# Antibody mutations at an anti-sigma factor antagonist interface

The target was an anti-sigma factor antagonist from the Terrabacteria group.

Target sequence: MEVIQSIVQNVNVVRLAGDLDGNTAPGVQAQIMTLTSPNVKMILDMSGVSFMSSAGLRMLLVMYRTIMSQSGKVVLVGLSEDIRDTMLMTGFLDFFTYLETLDDGLKTFSL

Starting antibody Fv, numbered sequentially along each chain: VH: DVQLQESGPSLVKPSQTLSLTCSVTGDSKKKFAISWIRKFPGNRLEYMGYVTYDGETEYNPSLKSRISITRDTSKNQYYLDLNSVTTEDTATYYCANFDLDYWGQGTLVTVSA VL: DIVLTQSPATLSVTPGNSVSLSCRASQSILRMLHWYQQKSHESPRLLIKYASLLESGIPSRFRGRGRGTRFRLSINSVETEDFGMYFCQQALTLPLTFGGGTKLEIK

Modelled complex:
């Protein structure tokens, strides 16, 4: 699992590559938490994620709650059909704004 | 196939440390995170915590500072230490993968004077 | 912690009849509920993930439903191999928590 962070005009772009499961989600969570701050703008690029377990879903929820509690905003981009279906089935999709591409995500932040 | 096997003493005296090992065997190129769960007499299950391959941990708050979950990646073994045990810690102890898809066979530990 | 309450505690059934087991959560867990079977002297076996997704190799007579705070496991036409303990488990937040179990026994 790789976590690649960059900043585009004050938007934290975090790209995940690999499986998001019990072996990887705790480490990803720890890295993402270092990037949160009041009013943070974040795009989580999931285009490199082919599999997600319940551990991955829990990590996404913790991230979402932390960002929202600090008046931030997070957008998901690049969900595969399988990941999107899992998030829909479990009820997690209702928490997130999700878009097809990074460019679409950046437009959400008026960029 | 990946197999999980618990081992350790079946009897521990009160106030001592309960120490168990989970051995992971089989063809695996993946790094594992291991959870520990116990089943008390009367069928109550309690999630104890986990350790990842990289050493990240999170413990059930009910166990506070009594619990330590560690690993030795060179031996592909994961360890549970529970300090200051009482008879209330008598249970069958299981290791499982992080998401609890596969469980070991379990090992009964009795805490008795 | 999220408390899961299972009912009934014991369910006696004649093989061939159908049963339904209940699990209630103290707060909404969406569909993040799993069901396990545990027979005597065996470890728990995962039956159903995410309230309704049947695991590979589990007979289709097992079915799960529910969301939010109320969940059920149904077994159509119980077979003798089905007797044992059944546990629900929430997967939404750590610590993961389990219900108190329902014992399925022969009538």
């Amino acid at each position: 699992m790789e976590v690649i962070q960059s900043i585009v005009q004050n938007v934290n772009v975090v790209r995940l590559a690999g499986d998001l499961d019990g072996n990887t989600a705790p480490g990803v969570q720890a890295q993402i938490m270092t990037l949160t701050s009041p009013n943070v703008k974040m795009i989580l690029d999931m285009s490199g994620v082919s599999f997600m377990s319940s551990a991955g879903l829990r990590m996404l929820l913790v991230m979402y709650r932390t960002i929202m509690s600090q008046s931030g905003k997070v957008v998901l981009v690049g969900l595969s059909e399988d990941i999107r279906d899992t998030m829909l089935m479990t009820g997690f999709l209702d928490f997130f704004t999700y878009l097809e591409t990074l460019d679409d995500g950046l437009k959400t932040f008026s960029l | 196939d990946v197999q999980l096997q618990e081992s350790g003493p079946s009897l521990v005296k009160p106030s001592q440390t309960l120490s168990l090992t989970c051995s992971v065997t089989g063809d695996s190129k993946k790094k594992f995170a291991i959870s520990w769960i116990r089943k008390f007499p009367g069928n109550r299950l309690e999630y104890m915590g986990y350790v990842t391959y990289d050493g990240e941990t999170e413990y059930n708050p009910s166990l506070k500072s009594r619990i330590s979950i560690t690993r030795d990646t060179s031996k592909n073994q994961y360890y549970l230490d529970l300090n200051s045990v009482t008879t209330e810690d008598t249970a069958t102890y299981y290791c499982a993968n992080f998401d609890l898809d596969y469980w070991g066979q379990g090992t009964l530990v009795t805490v008795s004077a | 912690d999220i408390v899961l309450t299972q009912s009934p505690a014991t369910l006696s059934v004649t093989p061939g009849n159908s049963v339904s087991l209940s699990c209630r959560a103290s707060q909404s867990i969406l569909r993040m509920l799993h069901w396990y079977q545990q027979k005597s002297h065996e470890s728990p076996r995962l039956l159903i993930k995410y309230a309704s997704l049947l695991e590979s190799g589990i007979p289709s007579r097992f079915r799960g439903r529910g969301r939010g705070t109320r969940f059920r496991l149904s077994i159509n036409s119980v077979e003798t191999e089905d007797f044992g303990m059944y546990f629900c488990q929430q997967a939404l937040t750590l610590p993961l928590t389990f219900g108190g179990g329902t014992k399925l026994e022969i009538k």

All structures and effects on binding were computed rather than measured.

## Light-chain CDR1 and CDR2

The first mutant, light-chain R31Y, replaced an arginine that hydrogen-bonded to the backbones of target M89 and T90 and rested against T90. Relative to the starting design, it was predicted to be a far poorer binder. No reliable complex emerged, so contacts could not explain the loss.

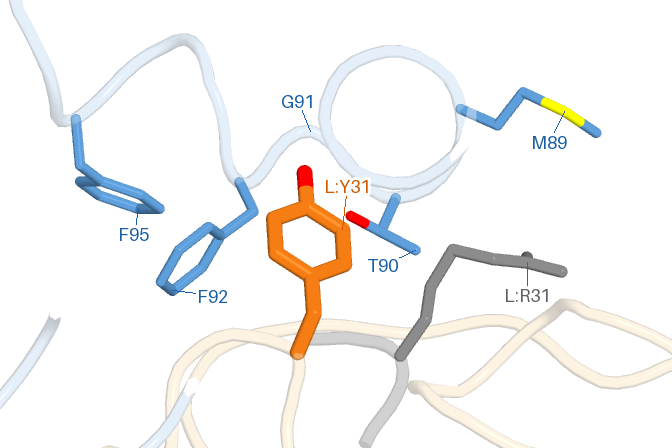
Light-chain R31Y near target M89 and T90, with the old side chain gray, the new one orange and target residues blue. The close-ups each come from a single predicted structure, whose polar contacts are dashed; the text goes by what most predictions agree on, which may be fewer bonds.

Light-chain Y50S removed a tyrosine that hydrogen-bonded to the target S54 backbone and covered S54, L57, M89 and T90. It made the modelled interaction much weaker than that of the current lead, still the starting design. Its placement was uncertain, but serine was probably too small to cover this patch.

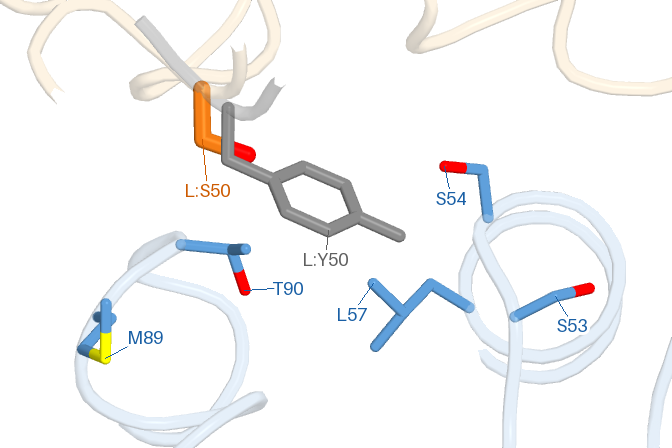
Light-chain Y50S beside target S54, L57, M89 and T90.

## Heavy-chain CDR3 and surrounding loops

Heavy-chain F98P and D99I were combined with light-chain Y50L and A91N. F98 had contacted target G22, P26 and A55, while D99 hydrogen-bonded to target S53, S54 and A55 and paired with R58. The A91 backbone also bonded to target R58. This mutant was expected to bind far more weakly than the current lead. Without a dependable structure, no single mutation could be blamed.

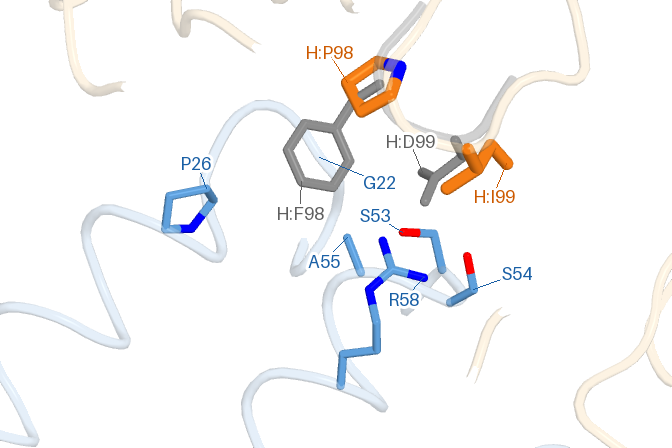
Heavy-chain D99I and F98P, overlaid on the lead's pose, near target G22, P26, S53, S54, A55 and R58.

Heavy-chain D99Y changed only that hydrogen-bonding aspartate. Built from the current lead, it was by far the weaker predicted binder. Its geometry was unresolved, though a bulky ring plausibly could not reproduce a compact carboxylate's bonds around target S53–A55.

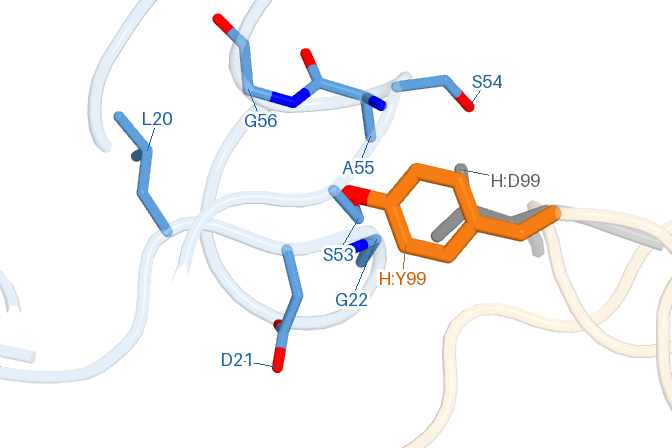
Heavy-chain D99Y, overlaid on the lead's pose, near target G22, S53, S54 and A55.

The next mutant joined heavy-chain F32E, Y50W and D99E with light-chain R31T. Heavy-chain F32 had grazed target N23, and heavy-chain Y50 lay against target P26. Computed binding deteriorated sharply, leaving no trustworthy pose. D99E kept the charge but lengthened the side chain, an effect inseparable from the other mutations.

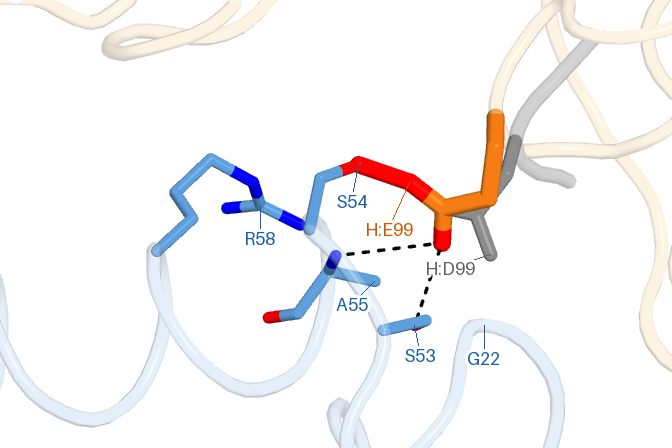
Heavy-chain D99E near target S53, S54, A55 and R58.

## Hydrophobic patches around target F92 and P26

Heavy-chain A33V accompanied light-chain Y50E, L92F and L94Y. The A33 backbone had bonded to target N23, L92 contacted target L61 and F92, and L94 brushed target R58. Once these were introduced, the predicted interaction weakened greatly. No clear arrangement emerged, but replacing light-chain Y50 with a charge beside target L57 and M89 may have contributed.

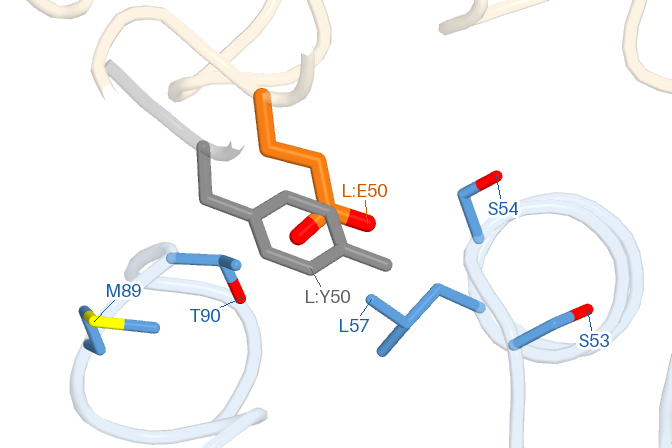
Light-chain Y50E near target S54, L57, M89 and T90.

Light-chain L30N and A91D altered a leucine lying against target F92 and F95 and the alanine bonded to target R58. They made the antibody a much poorer predicted binder than the current lead. The complex was uncertain; lost hydrophobic contact or a poorly accommodated aspartate could have been responsible.

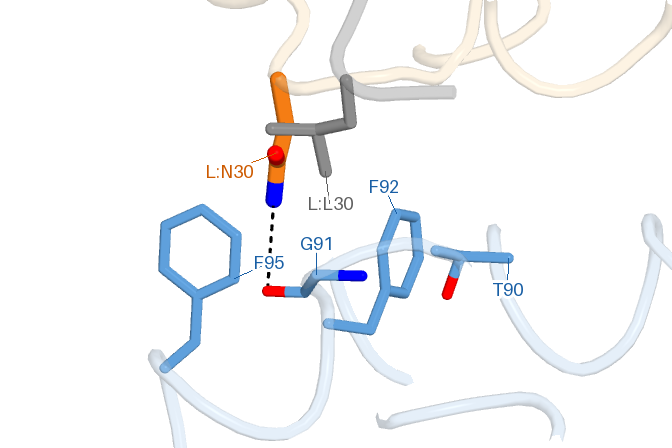
Light-chain L30N beside target F92 and F95.

Light-chain R31N shortened the residue contacting target M89 and T90. Relative to the current lead, it made the computed interaction far weaker. No reliable contacts were available to show why.

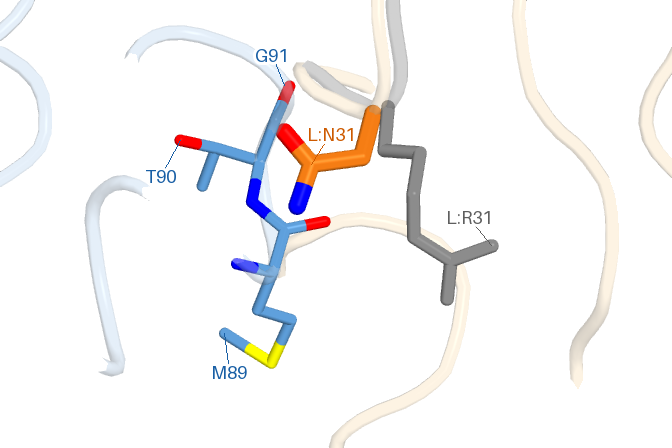
Light-chain R31N, overlaid on the lead's pose, near target M89, T90 and G91.

Heavy-chain Y50I replaced the ring resting on target P26. This mutant was expected to bind much more weakly than the current lead. It could not be placed confidently, but aromatic faces often stack well on proline, and branched isoleucine probably could not substitute.

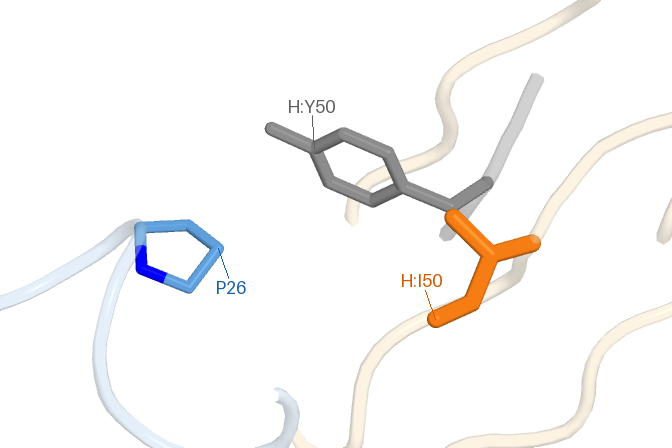
Heavy-chain Y50I beside target P26.

## The CDR3 loops of both chains

Light-chain T93E changed a threonine that only skimmed target R58 and R65. Built from the current lead, it was the stronger predicted binder and was carried forward. The glutamate formed a salt bridge with target R65, suggesting that added reach and negative charge made a marginal contact useful.

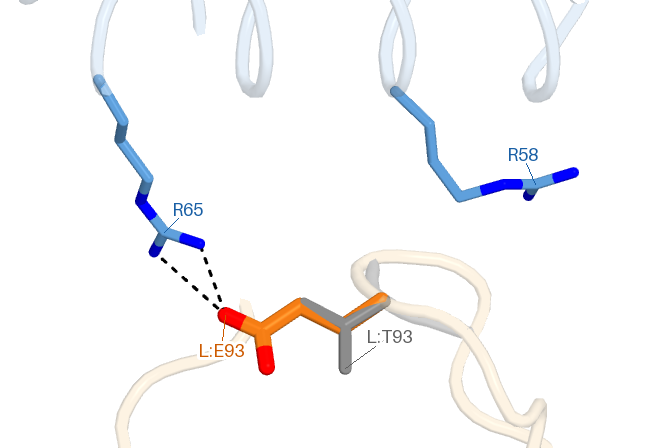
Light-chain T93E near target R58 and R65.

Heavy-chain F98W came with light-chain H34T, Y50H and L92V. H34 had lightly touched target S54, while the others lay against target patches around P26, L57 and L61, respectively. Predicted binding deteriorated steeply from the new lead. With no credible pose, crowding by tryptophan could not be distinguished from lost light-chain packing.

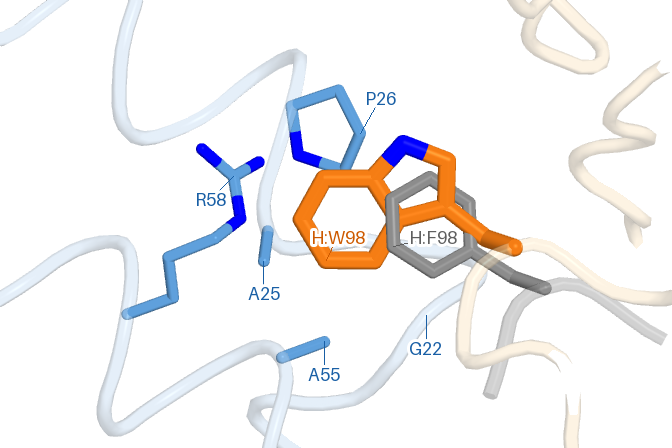
Heavy-chain F98W near target G22, P26, A55 and R58.

Heavy-chain K31E and F98L replaced a lysine whose backbone bonded to target N23 and the phenylalanine against target G22, P26 and A55. Once both were introduced, the modelled interaction strengthened greatly, and this mutant became the current lead. E31 only brushed target N23, L98 retained target G22 and P26, and heavy-chain D99 lost its salt bridge to target R58. These thinner contacts did not explain the gain, and neither mutation was tested alone.

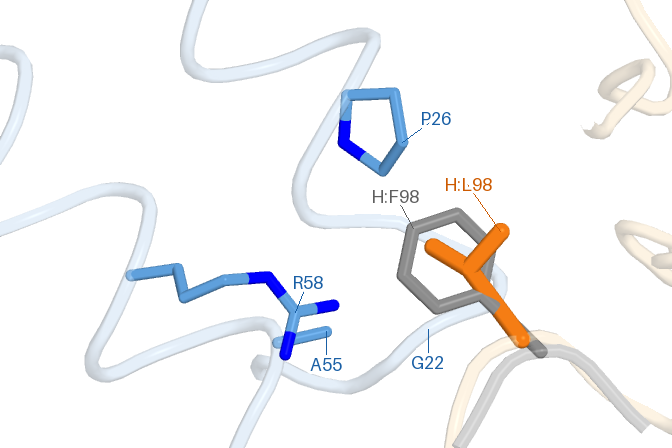
Heavy-chain F98L near target G22, P26, A55 and R58.

## Loops facing target N23 and T90

Heavy-chain D54E and E56I were combined with light-chain R31Y and L53T. D54 had no steady contact, E56 grazed target A30, R31 bonded to target M89 and T90, and L53 now only skimmed target M89. The set made a better predicted binder than the current lead and was kept.

I56 settled against target P26, possibly adding useful hydrophobic contact, while E54 and T53 touched the target only lightly. Y31 lay against target M89 and T90, keeping the backbone bond to T90. R31Y had been very unfavorable alone, so either its effect depended on context or the other mutations offset it.

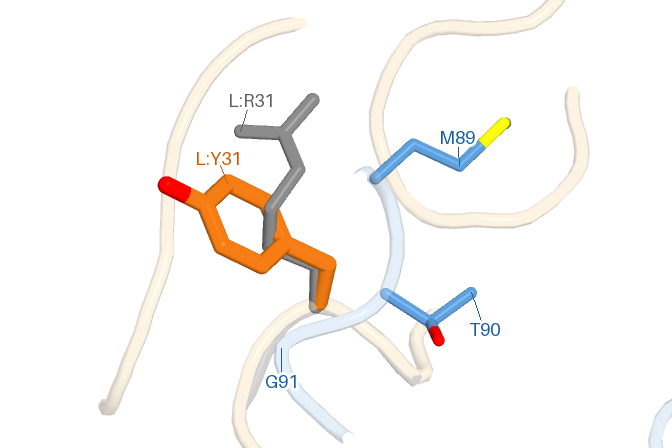
Light-chain R31Y near target M89, T90 and G91.

Light-chain Y31N, Y50L, L92H and L96W changed both tyrosines over target M89 and T90, the leucine against target L61 and F92, and the leucine against target R58. The mutant was expected to bind far more weakly than the current lead. N31 retained only target T90, L50 only target S54, and H92 lost target F92, while W96 stayed on target R58. New polar bonds, including H92 to target R65, apparently could not compensate for the lost packing.

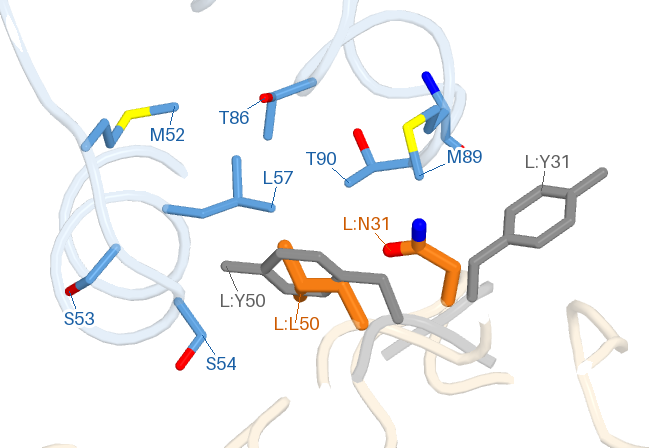
Light-chain Y50L and Y31N near target S54, L57, M89 and T90.

Heavy-chain F32I accompanied light-chain Y31R, M32L and L94E. F32 and L94 had been peripheral, Y31 covered target M89 and T90, and M32 contacted target S54, L57, T90 and F92. Computed binding remained comparable, and the current lead stayed. I32 met target N23 and R31 regained its bond to target M89, but L32 and heavy-chain D99 lost interactions with target S54, and heavy-chain L98 with target P26. Gains and losses may have cancelled.

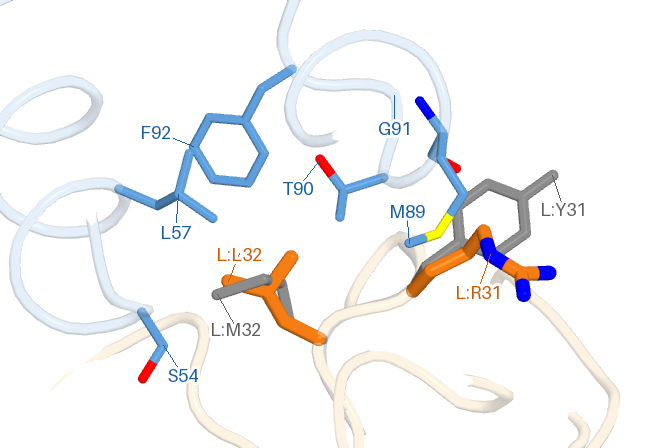
Light-chain M32L and Y31R near target S54, L57, M89, T90 and F92.

## The whole interface

The best design carried heavy-chain K31E, D54E, E56I and F98L with light-chain R31Y, L53T and T93E, and was predicted to bind far better than the start.

Final sequence: VH: DVQLQESGPSLVKPSQTLSLTCSVTGDSKKEFAISWIRKFPGNRLEYMGYVTYEGITEYNPSLKSRISITRDTSKNQYYLDLNSVTTEDTATYYCANLDLDYWGQGTLVTVSA VL: DIVLTQSPATLSVTPGNSVSLSCRASQSILYMLHWYQQKSHESPRLLIKYASTLESGIPSRFRGRGRGTRFRLSINSVETEDFGMYFCQQALELPLTFGGGTKLEIK

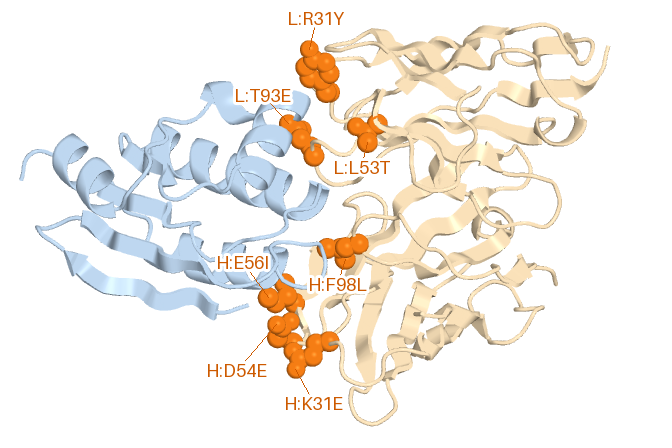
The final complex, with the target pale blue, the antibody pale orange and mutated side chains as orange spheres.

The predictions favored hydrophobic coverage of target L57, L61, M89, F92 and F95 by light-chain L30, M32, Y50 and L92, with tyrosine or arginine at light-chain 31 depending on context. Around target P26, they favored aromatic heavy-chain Y50, joined by aliphatic I56 and L98, although those two were supported only in combinations. The preferred polar partners were heavy-chain D99 for target S53–A55 and light-chain E93 for target R65, the only gain traced to one mutation.

The predictions argued against replacing either chain's Y50, enlarging heavy-chain D99, placing short polar residues at light-chain 31, or trading hydrophobic coverage for extra hydrogen bonds.